Scientist: What is the starting design, and how does it sit on its target?

The target is a glyoxalase from an unclassified Streptomyces, possibly just one domain of it: MTILKTYARLWADDMDASLPLLRQLVGGEPDLRFAFDSIELAAIGDFLVIAGPAEQRARYTHASATVVVSDLDELSARLAASGGRITAPEATGPTGRYLYARHAGGAEVEYVEWVPELVSRITP

The binder starts as this nanobody: QVQLVESGGGLVQSGDSLRLSCTASGRITRLFNMGWYRQAPGKRRELVADIYIAGVINYADSVKGRFTISRDNTKDTVYLQMNSLKPEDTAVYYCNAYSIRDNRNYWGKGTQVTVSS

In silico complex, binder last:
């Protein structure tokens, strides 16, 4: 099991207002940008921008990061062995299978296994 | 390149149904999504419905329960079944797909849907 990418979550009112600075700092365009569930998401550099009305994006504020892993089942086993727990059961999202976990130390993170077609965009 | 061709638009009355289709051709391997946006005069283009590569479907709140998106993978075609149409559904409906290979969005030319009261 390998961590393929870690995204720090940024919560914003508006995607078009958020991206110019990030494009400049990262030196490139988003790897992926799409709308889902009344919000917009953009994966750019090491950031995941989650933009939309405060009520709608509030569903995403409990987790500080989104971590793309090569094997979600192995991640789950290691999480349990380290005293963490799953706080939202595994489901399928736009990019692949995901779950939310609370680490023993209190951090909450989304772990996602992307479909193979998307992995090539974040691995050289 | 990816080419998207819409069909099925038209003029209907409030309460009627329409079915839109969009067929993708060209270099169509590895599309992240296929779906529908719409734009009414003087308004922003807005999401209507998408099917993502992982199989998840997303609908705008304004169409949930009335519109159904489906995909025929054997024909690289998506359909939008629009039931209980309202005058506020009047718009140009655009097919959209994001190509992972090309790292870009593709758009159809759009098809007009007009719902009279």
């Amino acid at each position: 099991m390998t961590i393929l990418k870690t995204y720090a979550r940024l919560w914003a009112d508006d995607m078009d207002a958020s991206l110019p600075l990030l494009r400049q700092l990262v030196g490139g365009e988003p790897d992926l940008r799409f709308a889902f569930d009344s919000i917009e998401l953009a994966a750019i550099g090491d950031f995941l921008v989650i933009a939309g009305p405060a009520e709608q994006r509030a569903r995403y504020t409990h987790a500080s990061a989104t971590v793309v892993v090569s094997d979600l089942d192995e991640l789950s086993a290691r999480l349990a062995a380290s005293g963490g727990r799953i706080t939202a059961p595994e489901a399928t999202g736009p990019t692949g299978r995901y779950l939310y976990a609370r680490h023993a130390g209190g951090a909450e993170v989304e772990y996602v296994e992307w479909v193979p077609e998307l992995v090539s965009r974040i691995t050289p | 390149q990816v080419q998207l061709v819409e069909s099925g638009g038209g003029l209907v009355q409030s309460g009627d149904s329409l079915r839109l289709s969009c067929t993708a051709s060209g270099r169509i391997t590895r599309l992240f999504n296929m779906g529908w946006y719409r734009q009414a005069p003087g308004k922003r283009r807005e999401l209507v419905a998408d099917i993502y590569i992982a199989g998840v479907i997303n609908y705008a709140d304004s169409v949930k329960g009335r519109f159904t998106i489906s995909r025929d993978n054997t024909k690289d075609t998506v359909y939008l079944q629009m039931n209980s149409l309202k005058p506020e559904d009047t718009a140009v409906y655009y097919c959209n797909a994001y190509s992972i290979r090309d790292n870009r969005n593709y758009w159809g030319k759009g098809t007009q849907v007009t719902v009279s009261s």

Colleague: Its structures and outcomes are all predictions, with no measurements behind them. Numbering runs sequentially along each chain, without an antibody scheme.

The binder's Phe32, in CDR1, rests against the target's Leu32, Phe34, Pro94, Thr95 and Leu118. In CDR2, Tyr52 lies on the target's Phe36 and Pro94 and hydrogen-bonds to the Ala35 backbone. Beside it, Ile53 meets the target's Val115 and Glu117, and Val56 covers the target's Phe36, Thr92 and Gly93. From CDR3, Ile100 and Asn103 reach the target's helical Arg121, with Ile100 also touching Leu118.

Scientist: The first step changes the binder's threonine 29 to serine, phenylalanine 32 to leucine and tyrosine 52 to phenylalanine. What happens?

Colleague: This is expected to help, and it becomes the best design so far. The binder's Leu32 keeps only the target's Phe34 and Leu118. Phe52 gives up the hydrogen bond but adds the target's Phe34 to Phe36 and Pro94. Position 29 has no steady contact either way. A smaller neighbour may let the ring settle into this greasy patch, though no edit can be credited alone.

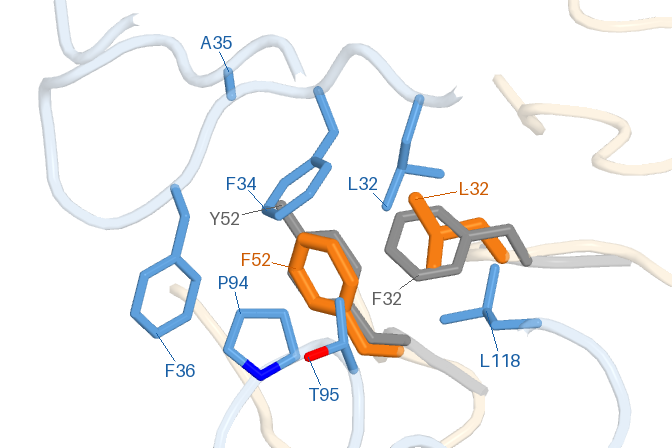
Phenylalanine 32 to leucine and tyrosine 52 to phenylalanine near the target's Phe34, Phe36, Pro94 and Leu118, with old side chains gray, new ones orange and target residues blue. Dashes in these pictures mark polar contacts in a single prediction; the description keeps to bonds found in a majority of the models.

Scientist: What about phenylalanine 52 to asparagine, isoleucine 53 to phenylalanine and tyrosine 98 to asparagine?

Colleague: They are expected to hurt badly and are dropped. No reliable placement emerges, so there are no new contacts to read. Small, polar asparagine probably covers the target's Phe34, Phe36 and Pro94 poorly, but the other edits could contribute.

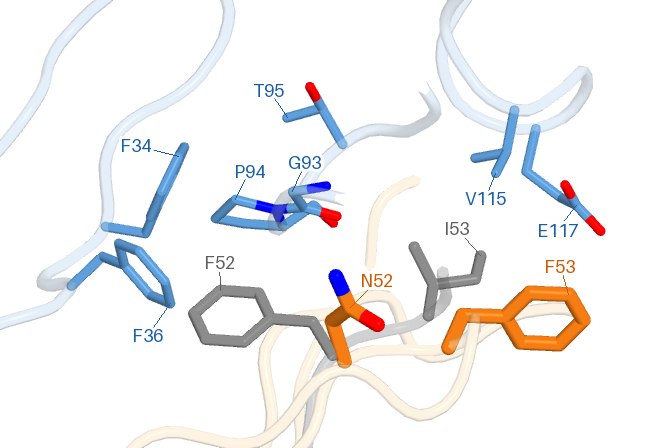
Phenylalanine 52 to asparagine and isoleucine 53 to phenylalanine, laid onto the earlier pose near the target's Phe34, Phe36, Val115 and Glu117.

Scientist: Suppose isoleucine 53 goes to threonine, valine 56 to isoleucine and isoleucine 100 to arginine?

Colleague: Expect that to hurt a great deal, so it isn't kept. The pose becomes uncertain. All three original residues make nonpolar contacts, and arginine would bring a positive charge to the spot beside the target's Leu118 and Arg121, where repulsion is plausible.

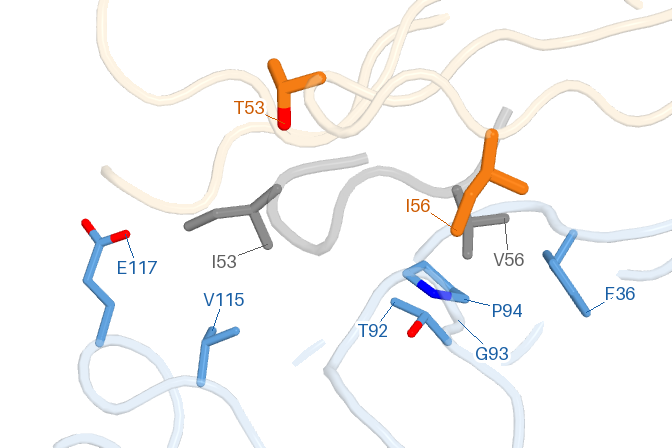
Valine 56 to isoleucine and isoleucine 53 to threonine, with the target's Phe36, Thr92, Gly93, Val115 and Glu117.

Scientist: And arginine 30 to asparagine, isoleucine 53 to arginine and arginine 101 to tryptophan?

Colleague: The set is expected to hurt severely and is discarded. Beforehand, the binder's Arg30 hydrogen-bonds to the target's Ser120, and its Arg101 grazes Arg121. Arginine at 53 could in principle pair with the target's Glu117, but there is no dependable pose to show it.

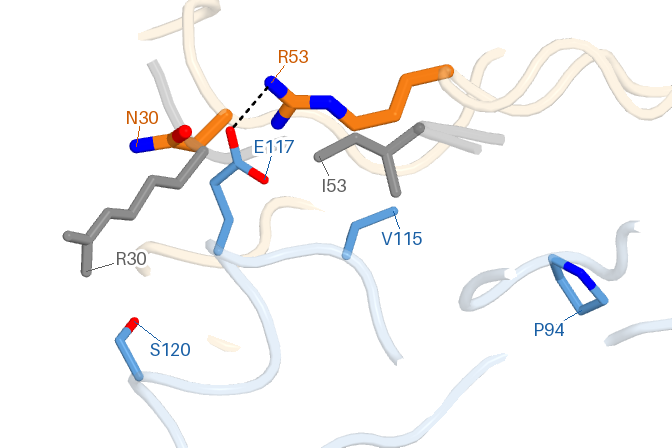
Isoleucine 53 to arginine and arginine 30 to asparagine, near the target's Val115, Glu117 and Ser120.

Scientist: How does arginine 104 to glutamate fare?

Colleague: It is expected to make little difference, so the arginine stays. Neither side chain at this CDR3 position touches the target steadily, which may be why reversing the charge is tolerated.

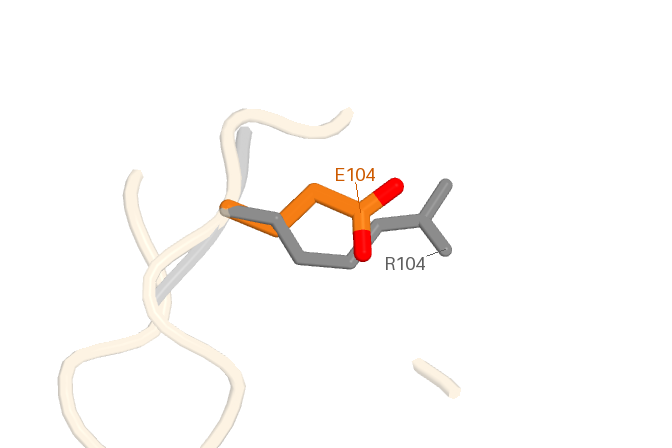
Arginine 104 to glutamate, with no target residue near enough to draw.

Scientist: Take arginine 30 to leucine, phenylalanine 52 to tryptophan and isoleucine 53 to tyrosine.

Colleague: Together they are expected to hurt, and we leave them behind. The binder's Leu30 leans on the target's Glu117, replacing the bond to Ser120. Trp52 keeps the partners phenylalanine has, while Tyr53 touches the target's Val115 and hydrogen-bonds to Glu117. However, the binder's Leu32 loses the target's Leu118, and its Asn58 loses Phe36 and the Asp37 backbone. The bulkier rings may push neighbouring residues off the surface.

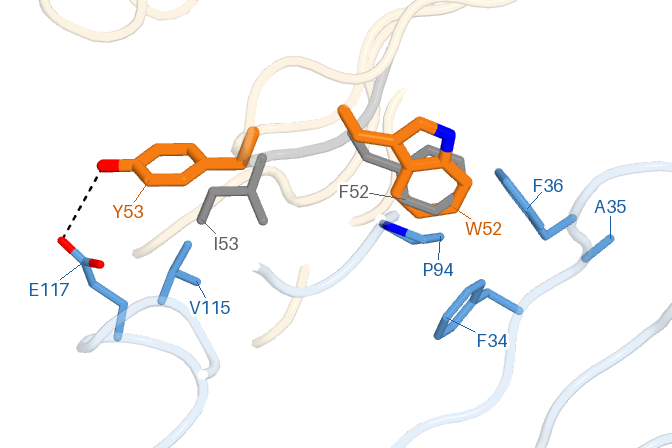
Phenylalanine 52 to tryptophan and isoleucine 53 to tyrosine, beside the target's Phe34, Phe36, Pro94, Val115 and Glu117.

Scientist: What comes of leucine 32 to asparagine, valine 56 to alanine and isoleucine 100 to valine?

Colleague: That combination is also expected to hurt and isn't adopted. The binder's Asn32 only brushes the target's Phe34, Pro94 and Leu118. Ala56 no longer reaches the target's Phe36, and Ile53 slips off Val115. Val100 retains the target's Leu118 and Arg121 and adds a backbone hydrogen bond to the latter, while the binder's Asn58 gains contact with Asp37. Thinner nonpolar coverage seems to outweigh those gains.

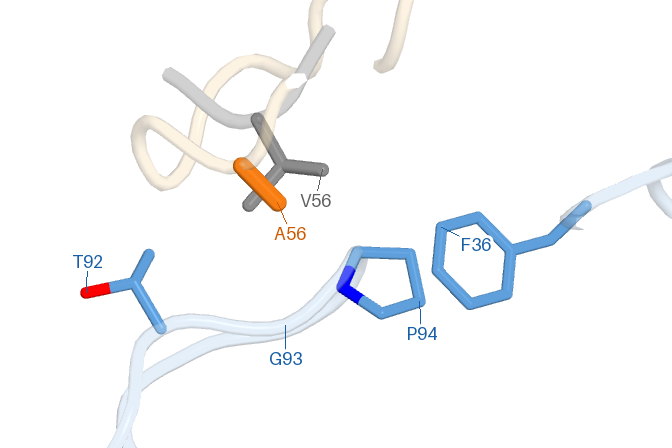
Valine 56 to alanine, with the target's Phe36, Thr92, Gly93 and Pro94.

Scientist: Now leucine 32 to phenylalanine, phenylalanine 52 to tryptophan and isoleucine 53 to proline?

Colleague: These are expected to hurt heavily, so the best design so far stands. The model cannot place the binder with confidence. Two enlarged side chains may compete for room at the target's Phe34, and proline could distort CDR2.

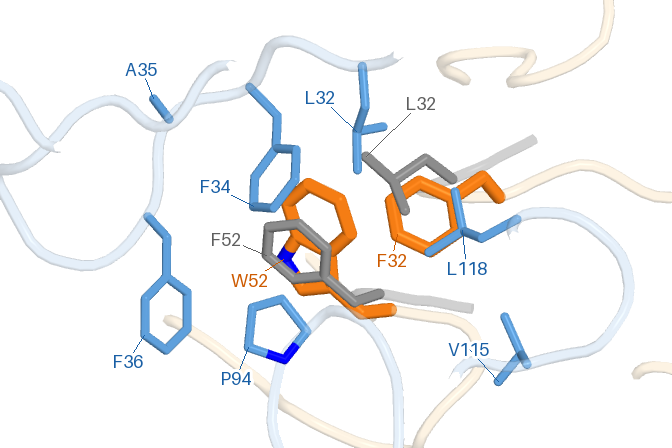
Phenylalanine 52 to tryptophan and leucine 32 to phenylalanine, near the target's Leu32, Phe34, Phe36 and Leu118.

Scientist: What does isoleucine 53 to threonine do by itself?

Colleague: Alone, it is expected to hurt, and isoleucine is retained. Threonine loses steady contact with the target's Val115 and Glu117. It is branched like isoleucine but shorter and more polar, which suggests that nonpolar reach matters here. The loss is milder than when it came with the edits at 56 and 100, so those probably added damage.

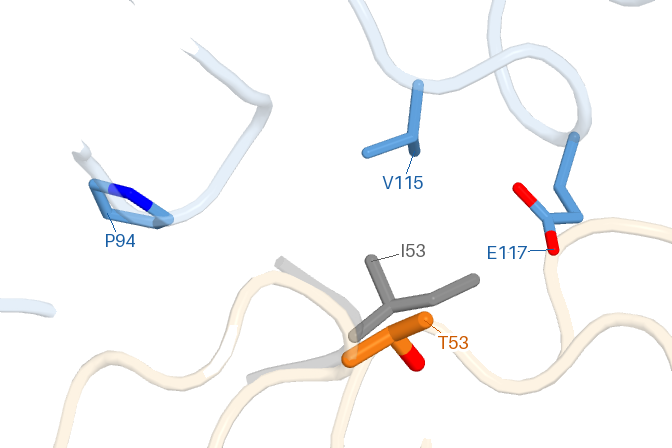
Isoleucine 53 to threonine, beside the target's Pro94, Val115 and Glu117.

Scientist: And asparagine 105 to histidine?

Colleague: No real change is expected, and it isn't taken forward. Histidine hydrogen-bonds to the backbone of the target's Arg33, where asparagine has no steady contact. The contacts don't explain why that brings no gain.

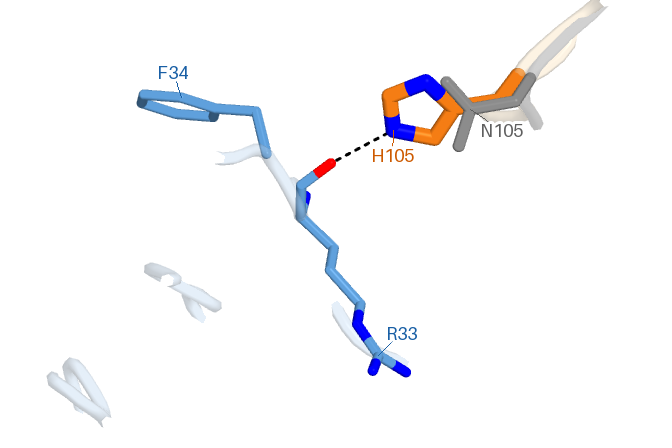
Asparagine 105 to histidine, near the target's Arg33 and Phe34.

Scientist: Where does asparagine 103 to aspartate leave us?

Colleague: It is expected to hurt sharply, so asparagine stays. The binder's Asn103 touches the target's Arg121 and hydrogen-bonds to the Pro30 backbone. Aspartate forms a salt bridge with Arg121 but loses that backbone bond. A likely reason is that the amide can donate a hydrogen bond and the carboxylate cannot. The new charge may also sit poorly near the target's Glu29 and Asp31.

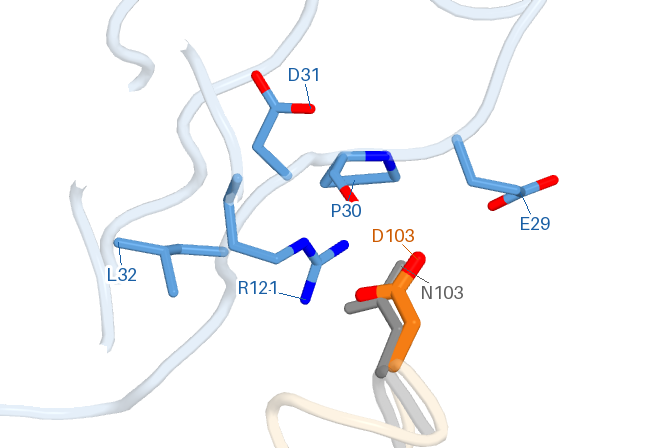
Asparagine 103 to aspartate, among the target's Glu29, Pro30, Asp31, Leu32 and Arg121.

Scientist: How about leucine 31 to phenylalanine?

Colleague: That edit is expected to help, giving a new best design so far. Neither residue contacts the target steadily, but the binder's neighbouring Arg30 gains a salt bridge with the target's Glu117. The effect is presumably indirect, perhaps through the shape of CDR1.

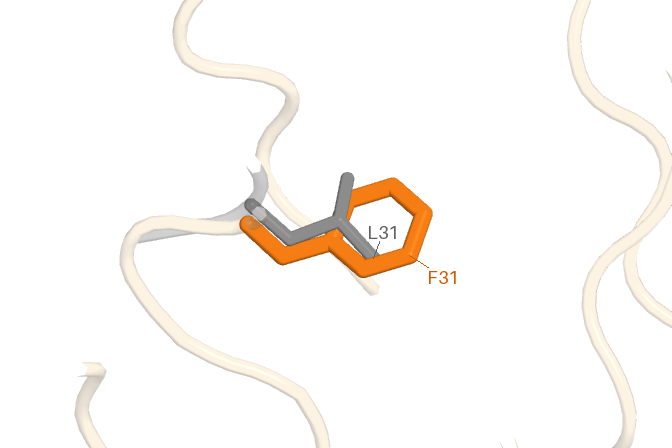
Leucine 31 to phenylalanine, with no target residue close enough to show.

Scientist: With that in place, asparagine 58 to serine?

Colleague: It is expected to be about neutral, and we keep asparagine. Both small polar side chains rest on the target's Phe36, so either appears adequate.

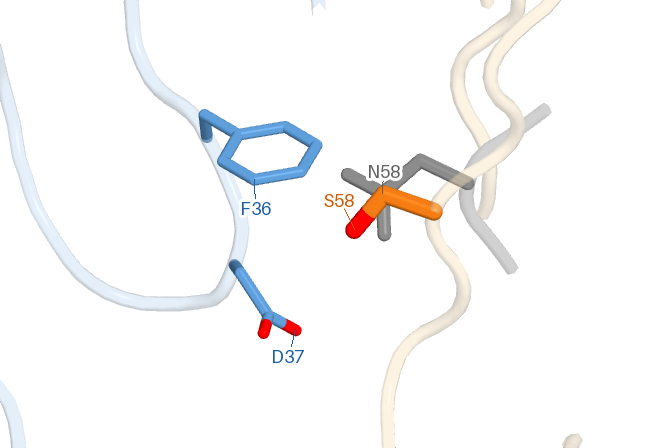
Asparagine 58 to serine, next to the target's Phe36 and Asp37.

Scientist: Consider leucine 32 to isoleucine, isoleucine 53 to histidine and alanine 54 to glycine.

Colleague: This step is expected to hurt greatly and is set aside. It yields no trustworthy pose. The edits reshape the side chain on the target's Phe34 and Leu118, put a polar ring by Val115, and remove a methyl group skimming the stretch from Thr92 to Gly96. Glycine may also loosen CDR2, but the effects can't be separated.

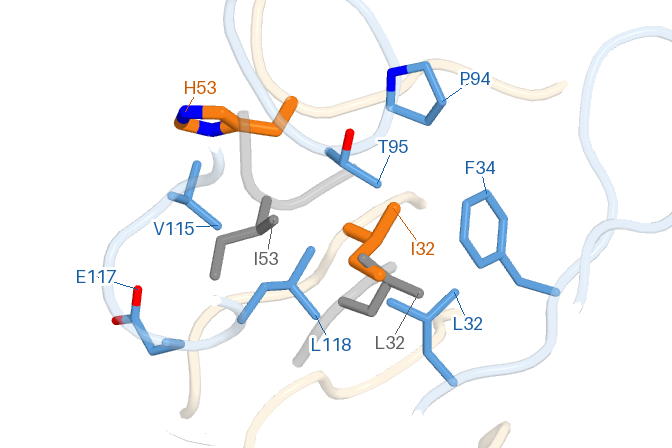
Leucine 32 to isoleucine and isoleucine 53 to histidine, near the target's Phe34, Val115, Glu117 and Leu118.

Scientist: What follows from tyrosine 98 to arginine?

Colleague: Arginine is expected to help, and it joins the best design so far. Tyrosine only skims the target's Asp31, Leu32 and Arg33. Arginine lies along Arg33 and Phe34 and hydrogen-bonds to the Arg33 backbone, so its long, flexible chain seems to suit this strand.

Other contacts shift too. The binder's Ala54 settles on the target's Thr95, its Arg101 backbone bonds to Arg121, and its Asn103 leaves Arg121 and gains a bond to the Asp31 backbone. The binder's Arg30 loses the target's Glu117, so that salt bridge appears dispensable.

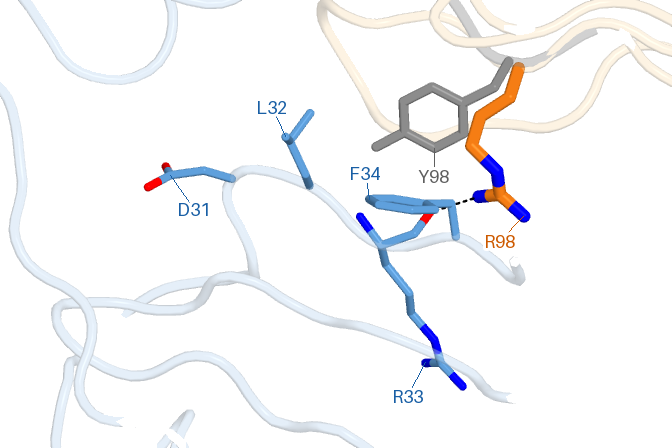
Tyrosine 98 to arginine, alongside the target's Asp31, Leu32, Arg33 and Phe34.

Scientist: And from there, phenylalanine 52 to tyrosine, isoleucine 53 to serine and arginine 101 to aspartate?

Colleague: They are expected to hurt a lot and are not carried forward. No convincing pose remains. Serine probably falls short of the target's Val115 and Glu117, as threonine does. The added hydroxyl at 52 and the reversed charge by the target's Arg121 may also matter.

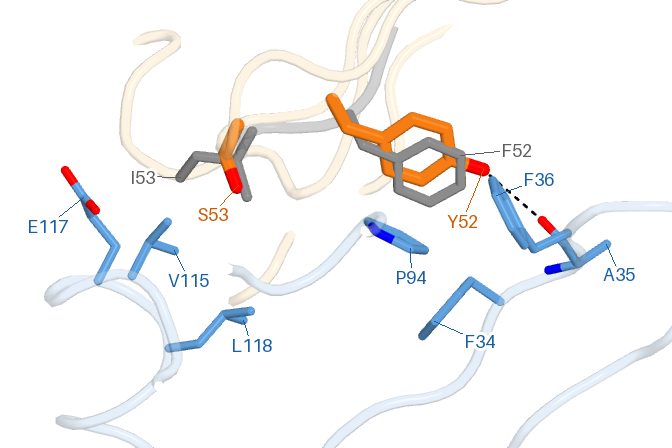
Phenylalanine 52 to tyrosine and isoleucine 53 to serine, near the target's Phe34, Phe36, Pro94, Val115 and Glu117.

Scientist: Which design comes out best overall?

Colleague: The one carrying threonine 29 to serine, leucine 31 to phenylalanine, phenylalanine 32 to leucine, tyrosine 52 to phenylalanine and tyrosine 98 to arginine. It is predicted to bind far better than the start, with moderate confidence in the interface.

Its sequence is: QVQLVESGGGLVQSGDSLRLSCTASGRISRFLNMGWYRQAPGKRRELVADIFIAGVINYADSVKGRFTISRDNTKDTVYLQMNSLKPEDTAVYYCNARSIRDNRNYWGKGTQVTVSS

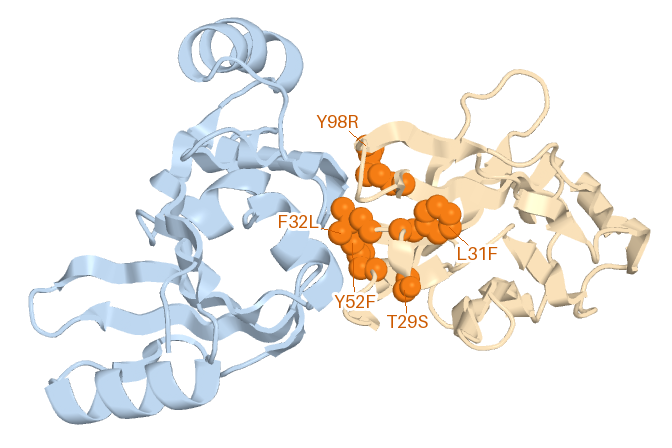
The whole final complex, with the target pale blue, the binder pale orange and side chains that differ from the start as orange spheres.

Scientist: So what does this target want from a binder?

Colleague: The predictions favor nonpolar side chains of moderate size at the centre. The binder's Leu32 and Phe52 share the target's Phe34, Val56 covers Phe36, Ile53 reaches Val115 and Glu117, and Ile100 meets Leu118 and Arg121. Of these, only position 53 is tested alone.

Along the target's Pro30 to Arg33, they favor hydrogen-bond donors that reach the backbone, namely the binder's Arg98 and Asn103. Phenylalanine at binder position 31 seems to help indirectly, while 58, 104 and 105 tolerate the edits tried.

They argue against aspartate at 103 and threonine at 53 and, less directly, against crowding the centre or making it smaller and more polar. A new salt bridge or hydrogen bond does not by itself mean better predicted binding.